# Edits to a minibinder against an ArsR family regulator

The target is an ArsR family transcriptional regulator from Desulfovibrio.

Target sequence: MGMNSSYITALPDDWERVARVFSAMGDATRQRILLLFEPGESISLSSLVATVGLSRTAVSHHVNVLVRAGLLIPRRQGKEVLYRRDLPFALEMLDRVRDYALAELAAEQGERS

Starting binder sequence: DELEEELEEALRAFFESLERILDYLESSGSGKDSRKVMMLIIKVANAFKNYLRIKEEFEASSQ

The predicted pose of the binder on its target:
Amino acid sequence: MGMNSSYITALPDDWERVARVFSAMGDATRQRILLLFEPGESISLSSLVATVGLSRTAVSHHVNVLVRAGLLIPRRQGKEVLYRRDLPFALEMLDRVRDYALAELAAEQGERS
Amino acid sequence: DELEEELEEALRAFFESLERILDYLESSGSGKDSRKVMMLIIKVANAFKNYLRIKEEFEASSQ
Repeated sequence: MGMNSSYITALPDDWERVARVFSAMGDATRQRILLLFEPGESISLSSLVATVGLSRTAVSHHVNVLVRAGLLIPRRQGKEVLYRRDLPFALEMLDRVRDYALAELAAEQGERS
Repeated sequence: DELEEELEEALRAFFESLERILDYLESSGSGKDSRKVMMLIIKVANAFKNYLRIKEEFEASSQ
């Protein structure tokens, strides 16, 4: 029973995953990329490059960050890789962030008193 | 003192961004605009990133 029971605020085990998702969305270029998708739409890397107006290397980097966060889902179609946006996943992470916000508010009030 | 007030304001702004998207999702209209939903999620992400930055600064200043 060597656990430190005196911690003030403890993040849930999956907080790093939630924080990674929202950190991925905190970049202006990645926000533009996410806003390009319509419901059910799949977009190739080449099409994203043509639309975003950055180098292919830069766009590929941003897309990979979004894929690793789970916000874009890759799928092979022939020799191309297509991406779709996972809005339901983003909404799930929003619910987790709300829960954290409530916990942080409670902890902040305790620290101020 | 000023950093503590910044932290409180950042947390409040974050809660407000959450309220905006939750209000939109709960509104009586059907056929929610997915672009609007994504835009509101992005606003939450921006507010959350700002809150985390200030929280780290506050904790570092508090030891």

Every structure and outcome here is computed, and nothing rests on binding measurements.

1. Q: The template, meaning the best design so far, is initially the starting binder. Its E4 makes no lasting target contact, while I41 rests against target M25, A90 and L91. What do E4->L and I41->V do together? A: Predicted affinity falls. The candidate has no reliable modelled position on the target. Valine may be too short for this hydrophobic patch, but the edits are not tested separately.

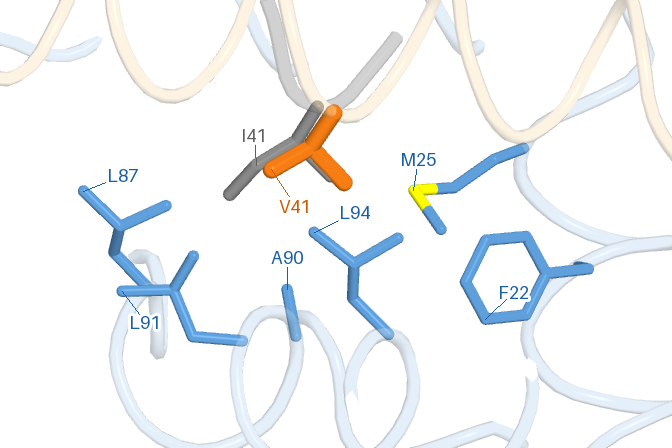
Binder edit I41->V near target M25, A90 and L91, with the old side chain gray, the new one orange and target residues blue. The close-ups each come from a single predicted structure, whose polar contacts are dashed; the discussion ignores those that don't recur across predictions.

2. Q: Binder Y51 hydrogen-bonds to target E104. How does Y51->K fare? A: Predicted binding is weaker, and the binder's placement becomes uncertain. Lysine could in principle pair with glutamate, so the result suggests that tyrosine's ring or its particular hydrogen-bond geometry matters more than an opposite charge.

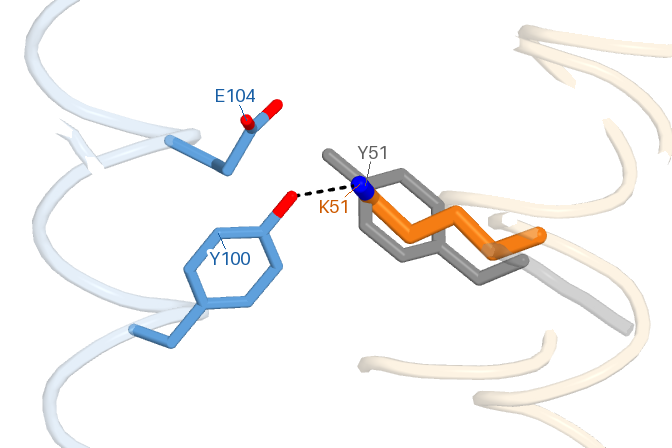
Binder edit Y51->K with target Y100 and E104.

3. Q: M38, in the binder's second helix, lies against target L34, L35 and R85. What follows from M38->I? A: The candidate is a poorer predicted binder, with no dependable docked arrangement. Isoleucine is also hydrophobic, but it is shorter and branches near the backbone, so it may not reach the same surface.

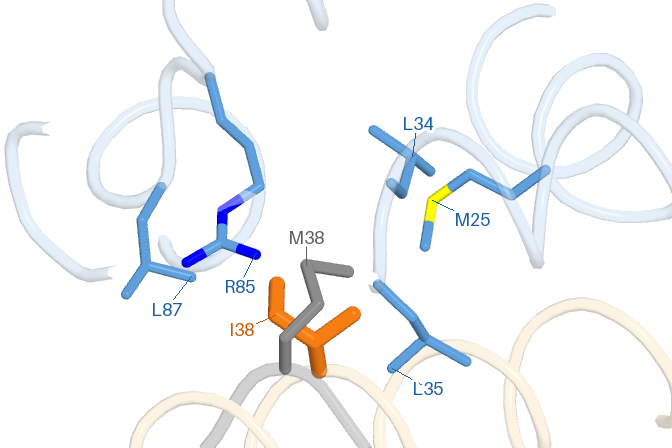
Binder edit M38->I near target L34, L35 and R85.

4. Q: What happens when M38->Y places a phenol ring where methionine meets target L34, L35 and R85? A: Predicted affinity falls. The complex is too uncertain to assign new contacts. In this template, the ring apparently fails to make up for methionine's flexible packing.

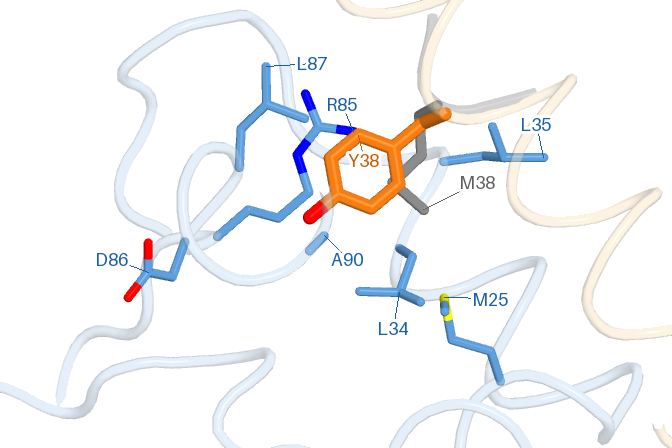
Binder edit M38->Y near target L34, L35, R85 and L87.

5. Q: M38->F swaps the same methionine, beside target L34, L35 and R85, for a ring without a hydroxyl. What is the result? A: Predicted binding is weaker, again without a trustworthy placement. The hydroxyl is therefore unlikely to be the sole cause of the tyrosine result. The template keeps M38 for now.

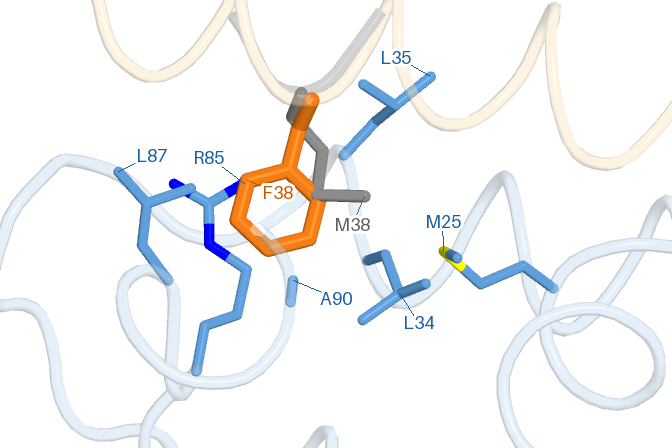
Binder edit M38->F near target L34, L35, R85 and L87.

6. Q: E8, in the binder's first helix, only grazes target E108. What does E8->Y do? A: Predicted affinity is essentially unchanged, and the template stays. Y8 forms no persistent target contact, so this position probably lies too far out for a larger side chain to help.

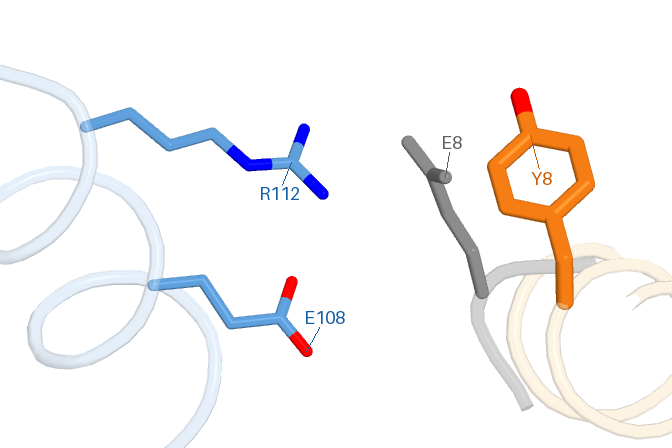
Binder edit E8->Y with target E108 and R112.

7. Q: Binder S34, in the second helix, only brushes target P39, R85 and L87. How does S34->E compare? A: Predicted affinity rises sharply, and the candidate becomes the template. E34 presses against target P39 and L87 and forms a salt bridge with R85. Elsewhere, binder V44 gains contact with target F22. The larger side chain probably fills space that serine leaves empty, though the charge's share in the gain is unclear.

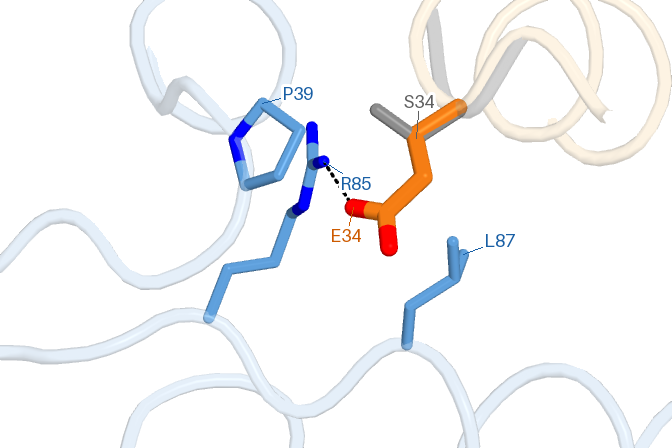
Binder edit S34->E with target P39, R85 and L87.

8. Q: L22, in the binder's first helix, leans on target R98. What comes of L22->Y? A: The candidate is a much better predicted binder, and Y22 joins E34 in the template. The tyrosine lies against target L94 and R98 and hydrogen-bonds to both the side chain and backbone of D95. Binder K55 also gains a hydrogen bond to target Y100. Tyrosine probably suits this mixed surface by offering a broad ring tipped with a polar group.

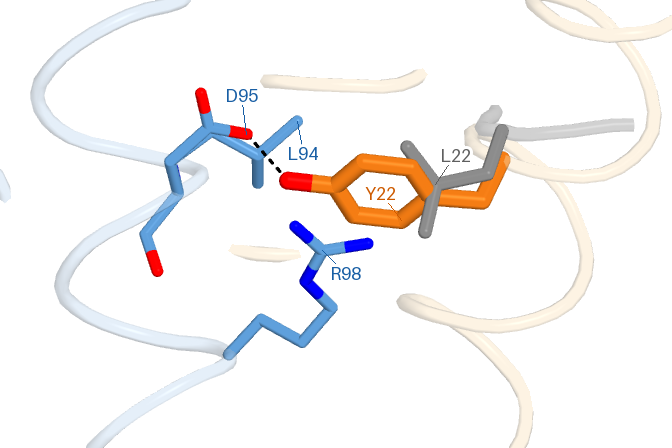
Binder edit L22->Y with target L94, D95 and R98.

9. Q: Binder R35 hydrogen-bonds to the backbone of target L35. Binder K49 touches target G26 and hydrogen-bonds to its backbone. What do R35->Q and K49->R do together? A: Predicted binding stays about level, so neither edit is kept. Q35 retains the backbone bond and adds one to target R85. R49 rests on target S23 and G26 without the backbone bond, and binder K55 loses its bond to target Y100. The gains and losses may cancel.

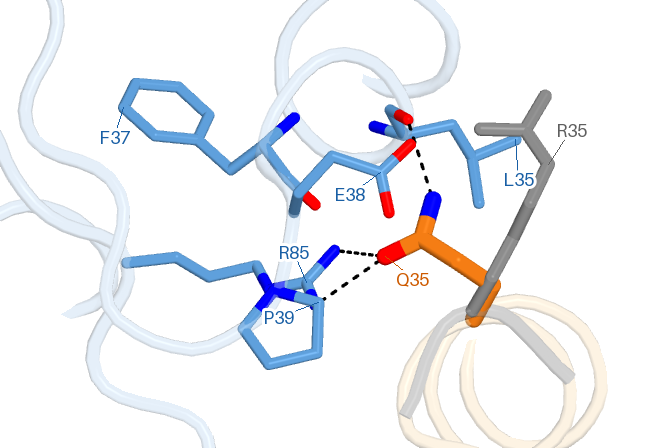
Binder edit R35->Q near target L35 and R85.

10. Q: Binder E34 contacts target P39 and L87 and pairs with R85, while binder R35 bonds to the backbone of target L35. How do E34->R and R35->K fare? A: Predicted affinity falls steeply, and no convincing complex emerges. Repulsion between the new R34 and target R85 is a plausible cause, although the lysine may also contribute.

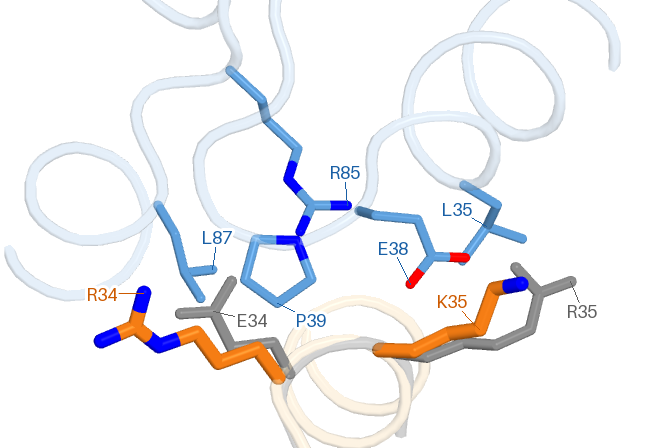
Binder edits E34->R and R35->K near target L35, P39, R85 and L87.

11. Q: L18, in the binder's first helix, sits against target R98. What is the effect of L18->N? A: The candidate is a poorer predicted binder. N18 touches target L94 and V97 and hydrogen-bonds to the L94 backbone. Binder F14 trades target A101 for W15, and binder F15 gains target V97 and Y100, while binder F48 and K55 lose contact with Y100. Burying a polar amide in hydrophobic surroundings probably costs more than the new bond returns.

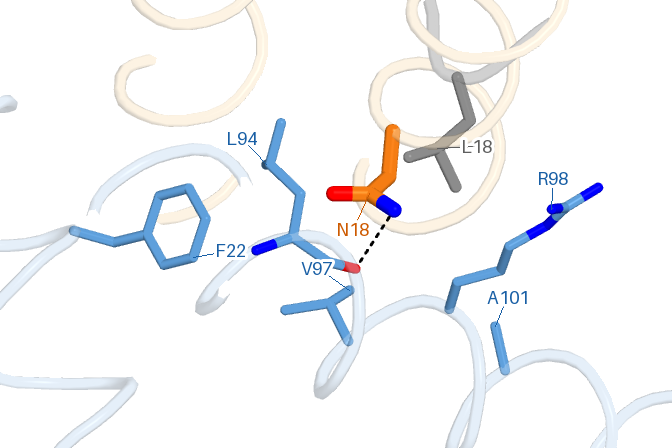
Binder edit L18->N near target L94, V97 and R98.

12. Q: Binder I21 touches target L94. What does I21->V do? A: Predicted affinity holds steady, and the template keeps I21. Valine still reaches target L94, so isoleucine's extra carbon appears to add little.

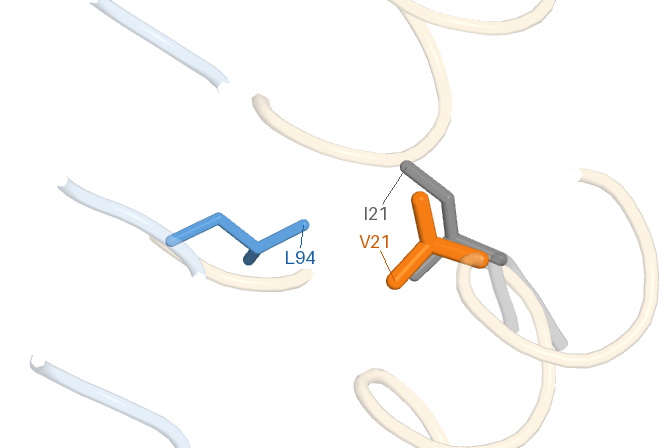
Binder edit I21->V with target L94.

13. Q: Binder L18 contacts target R98, and binder V37 contacts target L87 and L91. What follows from L18->Q with V37->I? A: Predicted binding is weaker. Both new residues keep the old partners, so the contacts do not explain the decline. A polarity penalty at position 18 would agree with the asparagine result, but I37 cannot be ruled out.

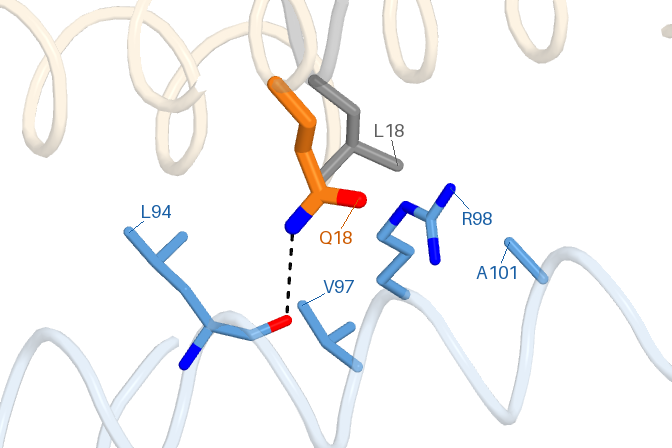
Binder edit L18->Q near target L94, V97 and R98.

14. Q: Binder Y22 lies on target L94 and R98 and hydrogen-bonds to D95, while binder K49 bonds to the backbone of target G26. What do Y22->I and K49->S do? A: The candidate is a far poorer predicted binder. I22 retains only target R98, and S49 scarcely reaches target F22 and G26. Both sites lose their hydrogen bonds. The earlier gain from tyrosine suggests that its removal matters, but serine's share is unknown.

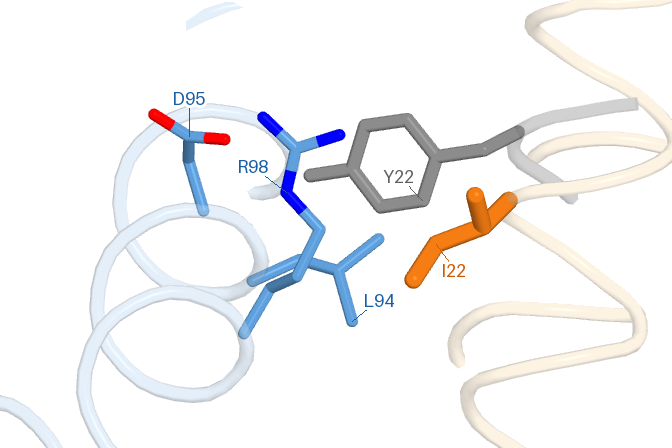
Binder edit Y22->I with target L94, D95 and R98.

15. Q: Binder L11 has no consistent target contact, and binder M38 lies against target L34, L35 and R85. How do L11->F and M38->Y fare together? A: Predicted affinity rises, and both edits enter the template. F11 reaches target A101, E104 and L105. Y38 rests on target R85 and L87 and hydrogen-bonds to the L87 backbone. Binder V37 loses target L87, and binder I41 loses L91. M38->Y alone lowers predicted affinity in the starting design, so either F11 outweighs a cost or the newer background, with E34 and Y22, accommodates the ring. Neither edit can take the credit alone.

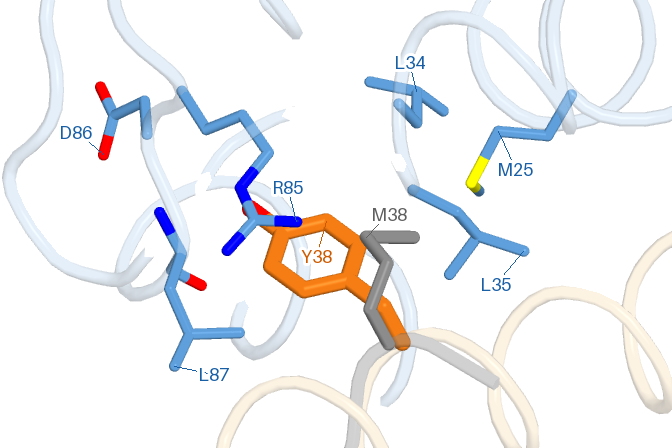
Binder edit M38->Y near target L34, L35, R85 and L87.

16. Q: Binder F15 covers target A101, L102 and L105. What happens with F15->M? A: Predicted binding is about the same, and F15 stays. M15 touches only target A101, and binder L18 loses target V97. The contacts do not explain this tolerance, though neighboring F11 may cover enough of the patch.

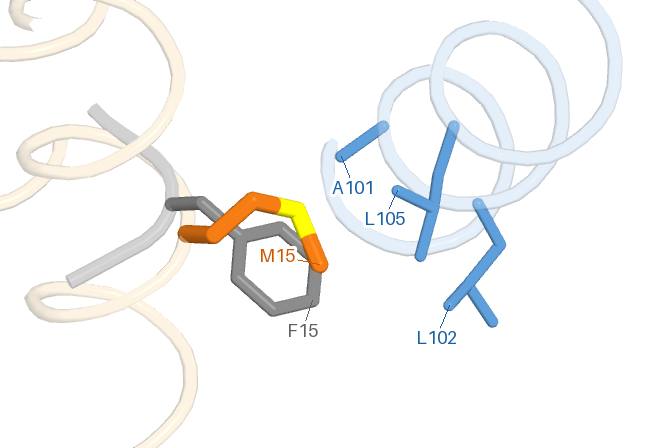
Binder edit F15->M with target A101, L102 and L105.

17. Q: Binder E34 rests on target P39 and L87 and forms a salt bridge with R85. What does E34->I do? A: Predicted affinity barely moves, and the template keeps E34. I34 preserves the contacts with target P39 and L87 without the salt bridge. Filling this space therefore seems to matter more than supplying a negative charge.

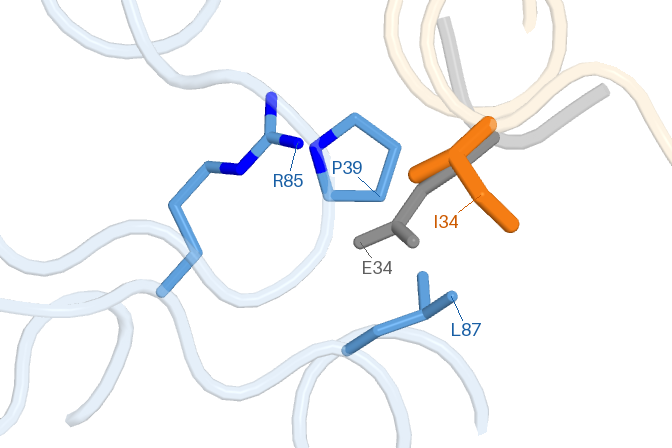
Binder edit E34->I with target P39, R85 and L87.

The best design overall is candidate 15, which carries L11->F, L22->Y, S34->E and M38->Y. Its predicted binding is far stronger than that of the starting design, and its interface is modelled with confidence.

Final binder sequence: DELEEELEEAFRAFFESLERIYDYLESSGSGKDERKVYMLIIKVANAFKNYLRIKEEFEASSQ

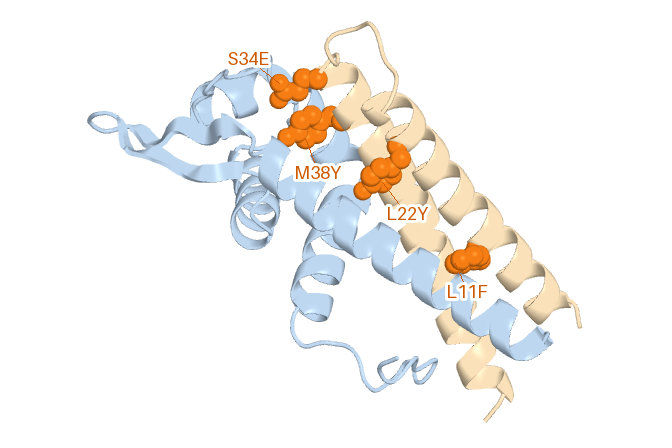
The whole final complex, with the target pale blue, the binder pale orange and the side chains that differ from the start as orange spheres.

What does this target want from a binder? The predictions favor broad hydrophobic coverage with well-placed polar groups. On the binder's first helix, F11, F14, F15, L18 and I21 cover the target helix from L94 to L105. Position 18 appears to need a nonpolar side chain, while methionine at 15 and valine at 21 are tolerated. Position 22 favors tyrosine, which combines packing with hydrogen bonds to target D95.

On the second helix, position 34 favors a side chain that reaches target P39 and L87, and glutamate and isoleucine serve about equally. Position 38 depends on context: methionine is preferred in the starting design, while tyrosine appears in the best one alongside F11. Binder M39, I41, I42, V44, A45 and F48 form a hydrophobic face over target W15, F22, M25, L35 and nearby residues, and Y51 rests on target Y100. Binder R35, N46, K49 and K55 add polar links to target L35, Q31, G26 and E104, respectively. Many of these positions are never varied alone, so their roles are inferred from contacts.

The predictions argue against asparagine at binder position 18 and, in the starting design, against lysine at 51 or isoleucine or phenylalanine at 38. With less certainty, because the edits come in pairs, they also disfavor glutamine at 18, isoleucine at 22, a positive charge at 34 and shorter side chains at 41 or 49.